Scientist: The target is a RING-type domain-containing protein from Bacteroidota: MSQKFVECGQHGKQEMALICTHLAHSVSGDTPLGFHEHDEGDMGRPDAWCDQCNMVLDKAETEDELDEWFTSCDHKIVCVNCWDEVKIQNINTSDE

The starting nanobody, numbered sequentially along its chain, is: EVQLVESGGGLVQAGGSLRLSCVASGITHYPPHMAWYRQPPGNERDWVATILNDQTVYADSVKGRFTVSRDNAKNTLYLQMNSLEPEDTATYYCWDYRRNIWGQGTLVTVSS

A model of the two together, with the target as the first chain:
Amino acid sequence: MSQKFVECGQHGKQEMALICTHLAHSVSGDTPLGFHEHDEGDMGRPDAWCDQCNMVLDKAETEDELDEWFTSCDHKIVCVNCWDEVKIQNINTSDE
Amino acid sequence: EVQLVESGGGLVQAGGSLRLSCVASGITHYPPHMAWYRQPPGNERDWVATILNDQTVYADSVKGRFTVSRDNAKNTLYLQMNSLEPEDTATYYCWDYRRNIWGQGTLVTVSS
């Protein structure tokens, strides 16, 4: 498969990654939202989502429920460097 | 079972336009993450464009010439191809990211 690229205003041309809408709108200095990831193998980073989206995923058991979960995440395309920054901002060590 | 069917391919002269369709069946709403790929004769499949919800991203080779859109009421994804060039000749496929399923493809031939 050919590489997939996006133009990032801060990082230039970079590989694409997916994060949920909540992570995409997260702000440095606010309470971390949690960070969950799953390697699908096709993007520059694993798909990632917050604790809230993960609670919905944990309850999903059927294909229809998985479709609903994926839709509710409202994923955003970001660059891999933005993905790394969002991870740092939102790792929730208190969930241990 | 979910199936994807492409249509709209054909023979067109360089500089021309075509619109491809990808109809999804076996679902209640069109998948939010879809892509178009193409396979030139004798070559591997190459990524063309991605649509995820309201975002679209294009390969450099098609940027400004191709546009992805969808009509959720018709369960259809479109690829509008303008200013076609002979190197755009390929079988075009739509792909559902979450399910990892492909259509059977539609052939586009651009003559010089």

Colleague: The structures are all computed, so every binding effect is a prediction rather than a measurement.

Scientist: In the first round, does T56I/Y97R make the binder stick better to the target?

Colleague: Yes, predicted binding improves, and this design becomes the reference. In the binder's CDR3, Tyr97 lies against target Leu18 and Met43 and hydrogen-bonds to Asp47. Arg97 instead meets target Glu40 and forms salt bridges with Asp42 and Asp47, so its positive charge seems to suit this acidic patch. Binder position 56 in CDR2 makes no lasting contact before or after, though this round alone cannot separate the two replacements.

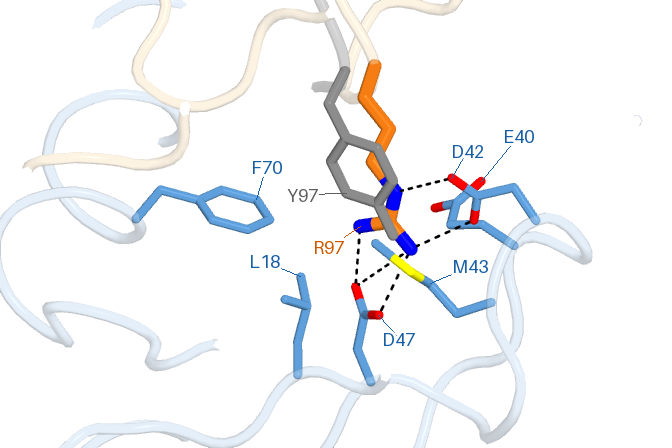
Y97R is shown with the old side chain gray, the new one orange, and target residues including Glu40, Asp42 and Asp47 blue. The close-ups each come from a single predicted structure, whose polar contacts are dashed; the text counts only contacts that most of the models share.

Scientist: How would P31K change the interaction?

Colleague: It likely wouldn't change the predicted strength, so the reference stays. Pro31 in the binder's CDR1 only grazes target Asp67, whereas lysine forms a salt bridge with Asp74. However, binder Thr28 and Pro32 lose contacts, which may cancel the gain.

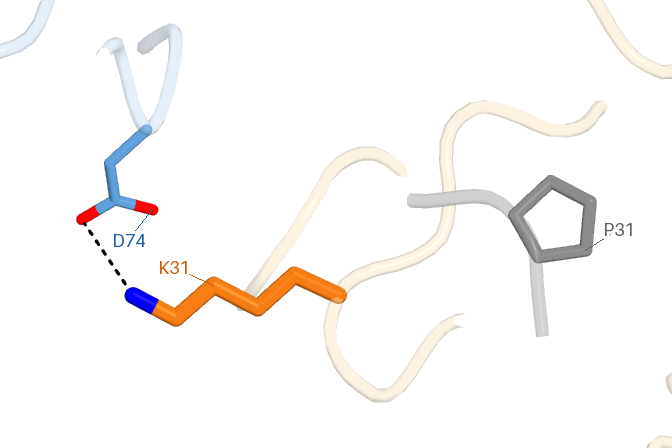
P31K is shown near target Asp74, with the old binder laid onto the new pose.

Scientist: Will R98K let the binder engage the target more strongly?

Colleague: No, it is modelled to bind about as strongly, and it is not kept. Arg98 in the binder's CDR3 forms salt bridges with target Glu63 and Asp67, hydrogen-bonds to the Glu63 backbone, and rests against Leu66 and Phe70. Lysine retains just the Asp67 bridge, suggesting that arginine's other contacts are dispensable.

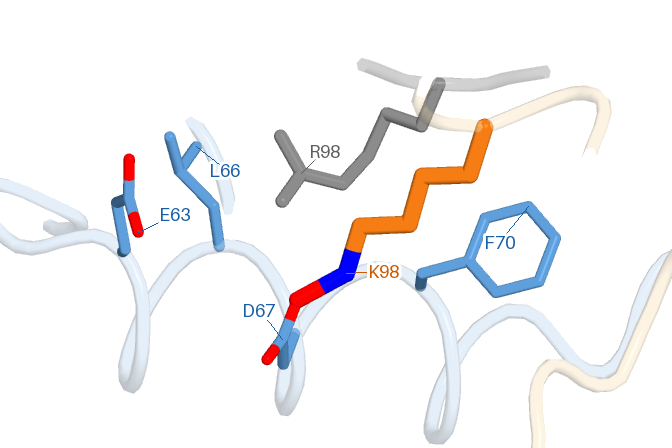
R98K is shown with target Glu63, Leu66, Asp67 and Phe70.

Scientist: How would binding shift if the binder took on R98N?

Colleague: Predicted binding would probably not shift, leaving the reference in place. The short, neutral asparagine gives up arginine's salt bridges and touches only target Phe70. Binder His33 and Leu52 also settle against that ring, perhaps compensating.

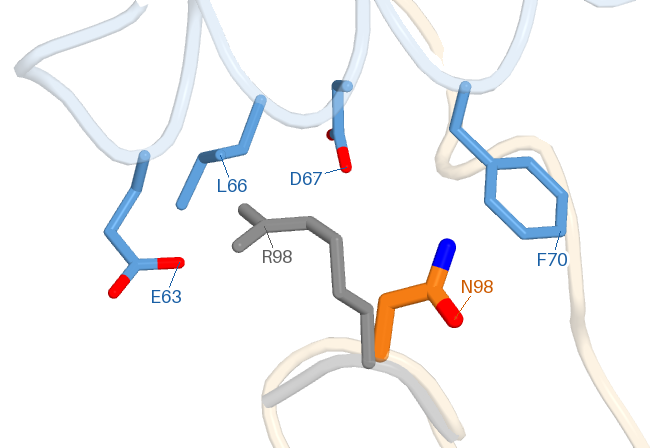
R98N appears beside target Glu63, Leu66, Asp67 and Phe70.

Scientist: If the binder carried R98F, would its binding get stronger?

Colleague: No, computed binding stays about the same, and Arg98 remains. Phenylalanine cannot pair with the acidic side chains of the target helix, but it lies against Phe70. The binder apparently does not need a charge at this position.

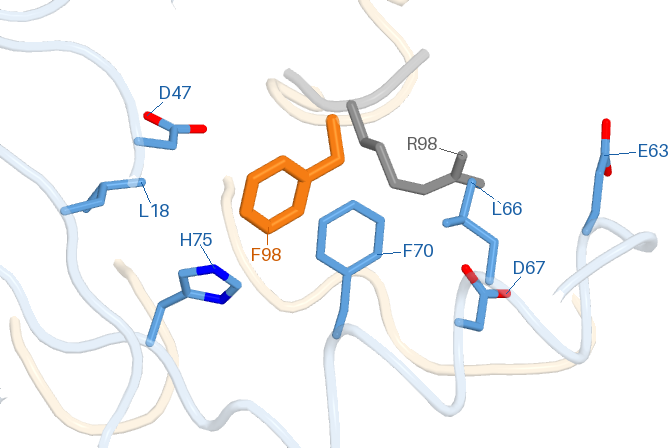
R98F is drawn among target residues including Glu63, Asp67, Phe70 and His75.

Scientist: Does N53D make the binder stick better?

Colleague: No, predicted binding stays roughly where it is, as does the reference. Asn53 in the binder's CDR2 only brushes target Phe70, Thr71, Asp74 and His75. Aspartate puts a negative charge close to Asp74, which ought to be unfavorable. The position may be too peripheral for that to matter much.

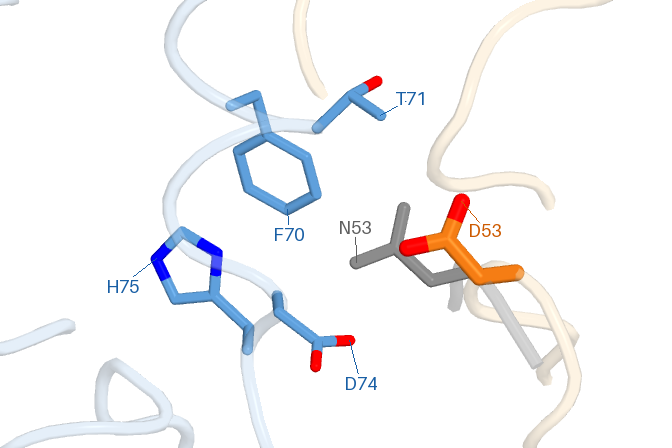
N53D is shown with target Phe70, Thr71, Asp74 and His75.

Scientist: How would P32R/R97L change the interaction?

Colleague: It is predicted to weaken it greatly, and the pair is dropped. In the reference, binder Pro32 sits against target Asp67 and Phe70, while binder Arg97 bridges to Asp42 and Asp47. The variant cannot be placed reliably on the target, so its contacts are unknown. Leucine cannot form those bridges, and arginine may fit poorly at 32, but neither replacement can be singled out.

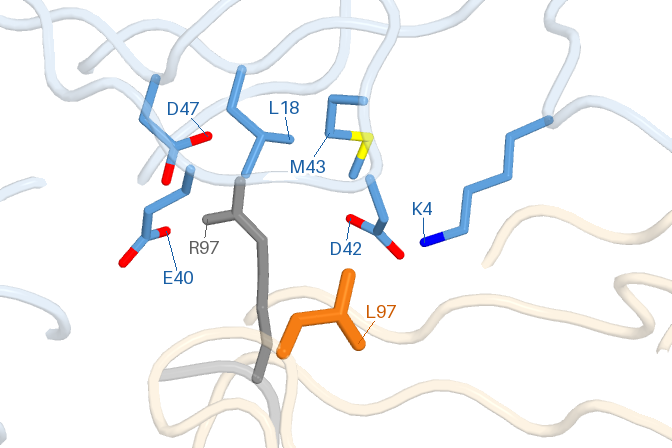
R97L is shown with target residues including Glu40, Asp42 and Asp47.

Scientist: Will R98W let the binder engage more strongly?

Colleague: No, about as strongly in the prediction, so the reference holds. Tryptophan trades arginine's salt bridges for contact with target Phe70 and His75, while binder Pro32 loses its hold on the target helix. Even a very large ring seems tolerated here.

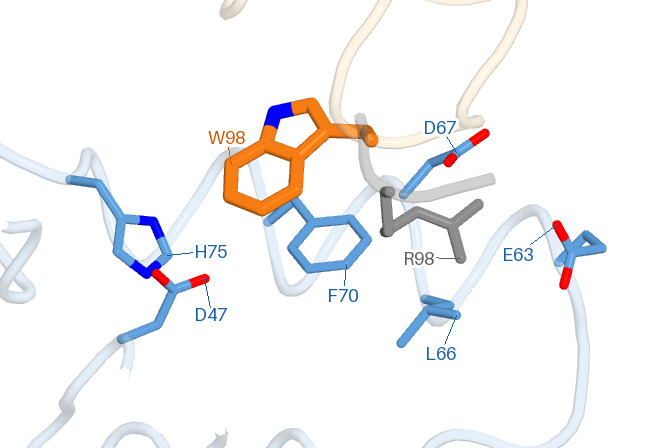
R98W appears with target residues including Glu63, Asp67, Phe70 and His75.

Scientist: How would binding shift with R98Y/R99N?

Colleague: Predicted binding would weaken sharply, so neither is carried forward. Binder Tyr98 touches target Phe70, but Asn99 has no stable contact in place of Arg99's salt bridge to Asp67. Neither position now offers a positive charge to the acidic helix. Since other replacements at 98 are tolerated with Arg99 present, losing Arg99, or both charges together, is a plausible cause, though the pair leaves this unresolved.

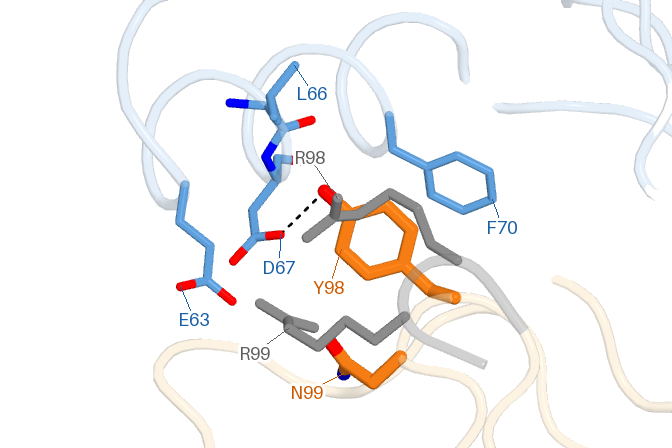
R98Y/R99N is shown with target Glu63, Leu66, Asp67 and Phe70.

Scientist: If the binder carried T28S, would binding get stronger?

Colleague: No, it is expected to stay about the same, and the reference keeps Thr28. Both side chains offer a hydroxyl from CDR1, and both residues hydrogen-bond to target Asp64. Threonine's extra methyl group seems to add little.

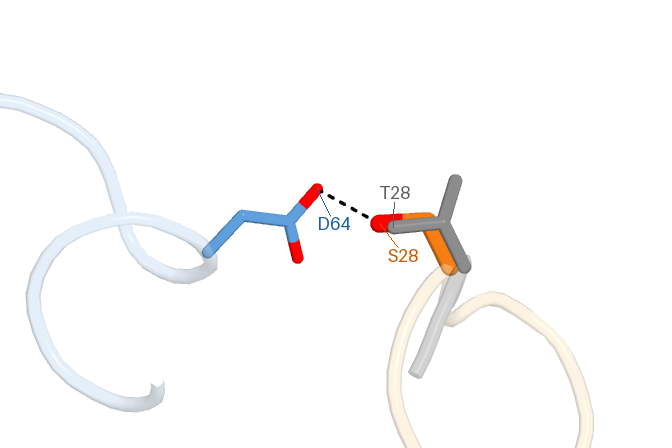
T28S is shown beside target Asp64.

Scientist: Does V57D make the binder stick better?

Colleague: No, it makes predicted binding far worse and is discarded. Val57 in the binder's CDR2 nestles against the hydrophobic target residues Met16 and Ile77. Aspartate abandons them for a salt bridge with target Lys4, and binder Trp47 and Leu52 lose contacts too. The new bridge apparently cannot repay the disruption of this nonpolar patch.

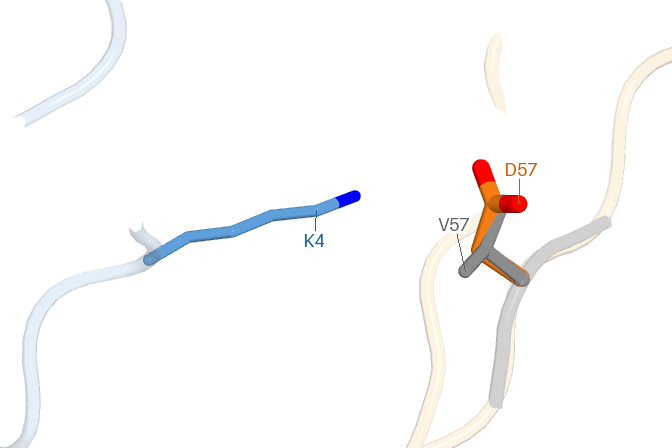
V57D is shown near target Lys4, with the old binder laid onto the new pose.

Scientist: How would Q55V/R98M change the interaction?

Colleague: It would weaken the modelled interaction, so the reference is unchanged. Gln55 in the binder's CDR2 hydrogen-bonds to the target backbone at His75 and Ile77 and lies along Lys76 and Ile77. Valine has no side-chain amide for those bonds and scarcely reaches Ile77. Binder Met98 loses the salt bridges but touches target Trp69 and Phe70. The tolerance at 98 makes Q55V the likelier cause, although it is not isolated.

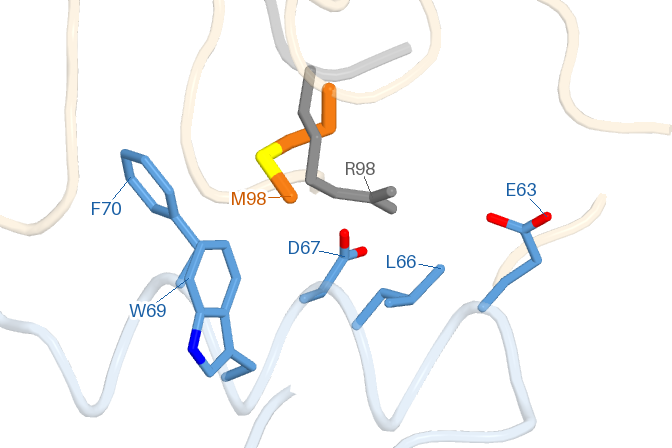
R98M is shown with target Glu63, Leu66, Asp67, Trp69 and Phe70.

Scientist: Will P32N let the binder engage more strongly?

Colleague: Yes, more strongly by prediction, and it becomes the reference. Binder Pro32 touches target Asp67 and Phe70. Asparagine keeps the Phe70 contact and adds a hydrogen bond to Thr71, which proline's side chain cannot make. Binder His33 and Leu52 also gain contact with Phe70, so the benefit may come from how the loop settles without proline as well as from the new bond.

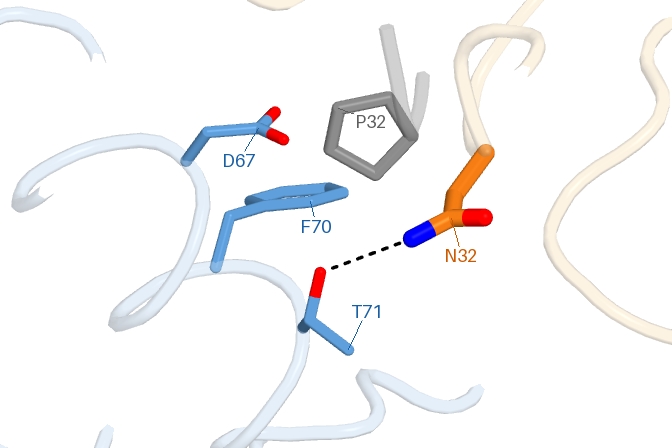
P32N appears with target Asp67, Phe70 and Thr71.

Scientist: How would binding shift if the binder took on H33L?

Colleague: It is predicted to strengthen, giving a new reference. His33 in the binder's CDR1 contacts target Leu18 and Phe70, while leucine contacts only Phe70. A fully nonpolar side chain may suit that ring better than a polar imidazole. Elsewhere, binder His29 gains a hydrogen bond to target Asp67, but binder Trp47 loses one to Ser2, so the contacts explain the gain only partly.

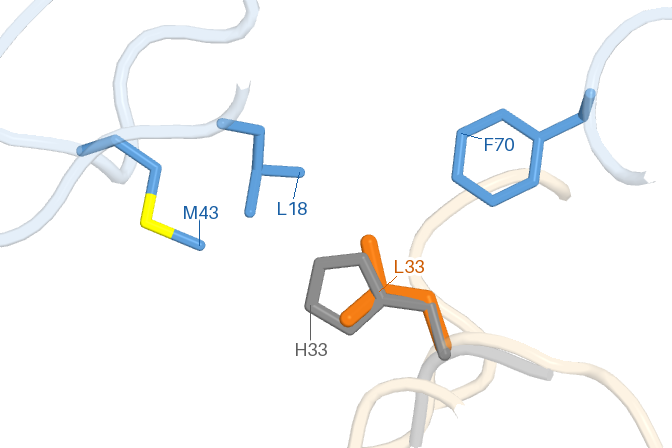
H33L is shown with target Leu18, Met43 and Phe70.

Scientist: If the binder carried N32S, would binding get stronger?

Colleague: No, computed binding stays about the same, and Asn32 is retained. Serine lacks the hydrogen bond to target Thr71 and only skims Phe70. That suggests the earlier gain owes more to replacing proline with a small polar residue than to that particular bond.

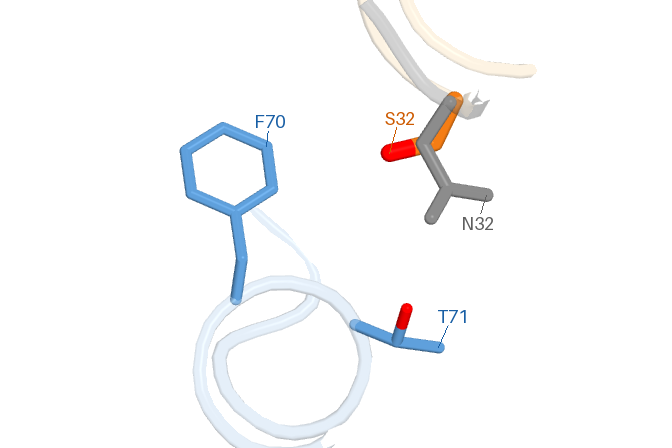
N32S is drawn beside target Phe70 and Thr71.

Scientist: Does R97Y make the binder stick better?

Colleague: No, predicted binding gets worse, so Arg97 stays. Tyrosine lies against target Leu18, Met43 and Phe70 and hydrogen-bonds to Asp47, but the salt bridges to Asp42 and Asp47 disappear. Because binder Ile56 is still present, this reversal isolates position 97 and suggests that charge pairing is worth more here than aromatic contact.

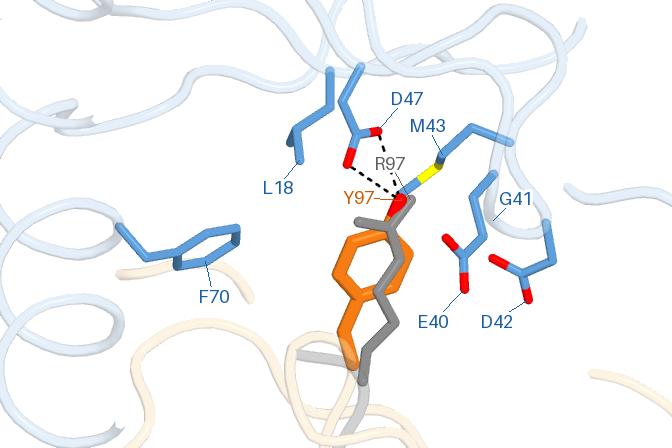
R97Y is shown with target residues including Leu18, Asp42, Met43, Asp47 and Phe70.

Scientist: Which design is best overall?

Colleague: The one carrying P32N/H33L/T56I/Y97R. It is predicted to bind far better than the starting nanobody, with a confidently modelled interface. Its sequence is: EVQLVESGGGLVQAGGSLRLSCVASGITHYPNLMAWYRQPPGNERDWVATILNDQIVYADSVKGRFTVSRDNAKNTLYLQMNSLEPEDTATYYCWDRRRNIWGQGTLVTVSS

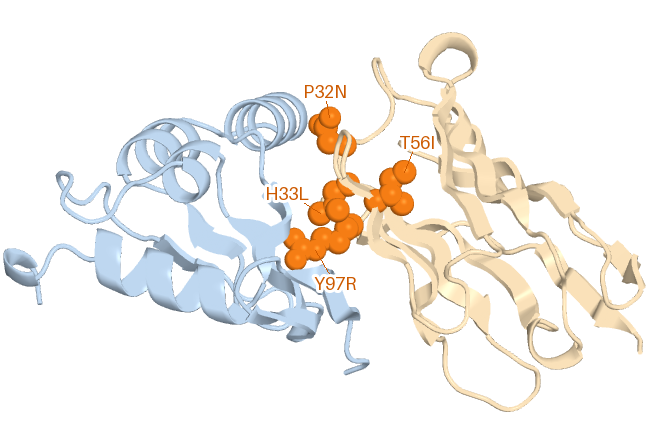
The final complex shows the target in pale blue and the binder in pale orange, with side chains that differ from the start as orange spheres.

Scientist: What does this target want from a binder?

Colleague: The predictions favor positive charge in CDR3, with Arg97 facing target Asp42 and Asp47 and probably Arg99 facing Asp67. Around target Phe70, they favor a small polar residue at binder position 32 and a nonpolar leucine at 33. In CDR2, they favor hydrophobic Val57 against target Met16 and Ile77, and probably Gln55 for its hydrogen bonding to the target backbone. The binder's framework adds support, with Tyr37 and Trp47 meeting target Lys4 and Asp60 pairing with target Lys13.

Binder positions 28, 31, 53 and 98 tolerate the single replacements tried without predicted gain. The predictions argue against a negative charge at 57 or giving up arginine at 97. Less certainly, because the evidence comes from paired replacements, they also argue against removing the amide at 55 or stripping the positive charge from both 98 and 99.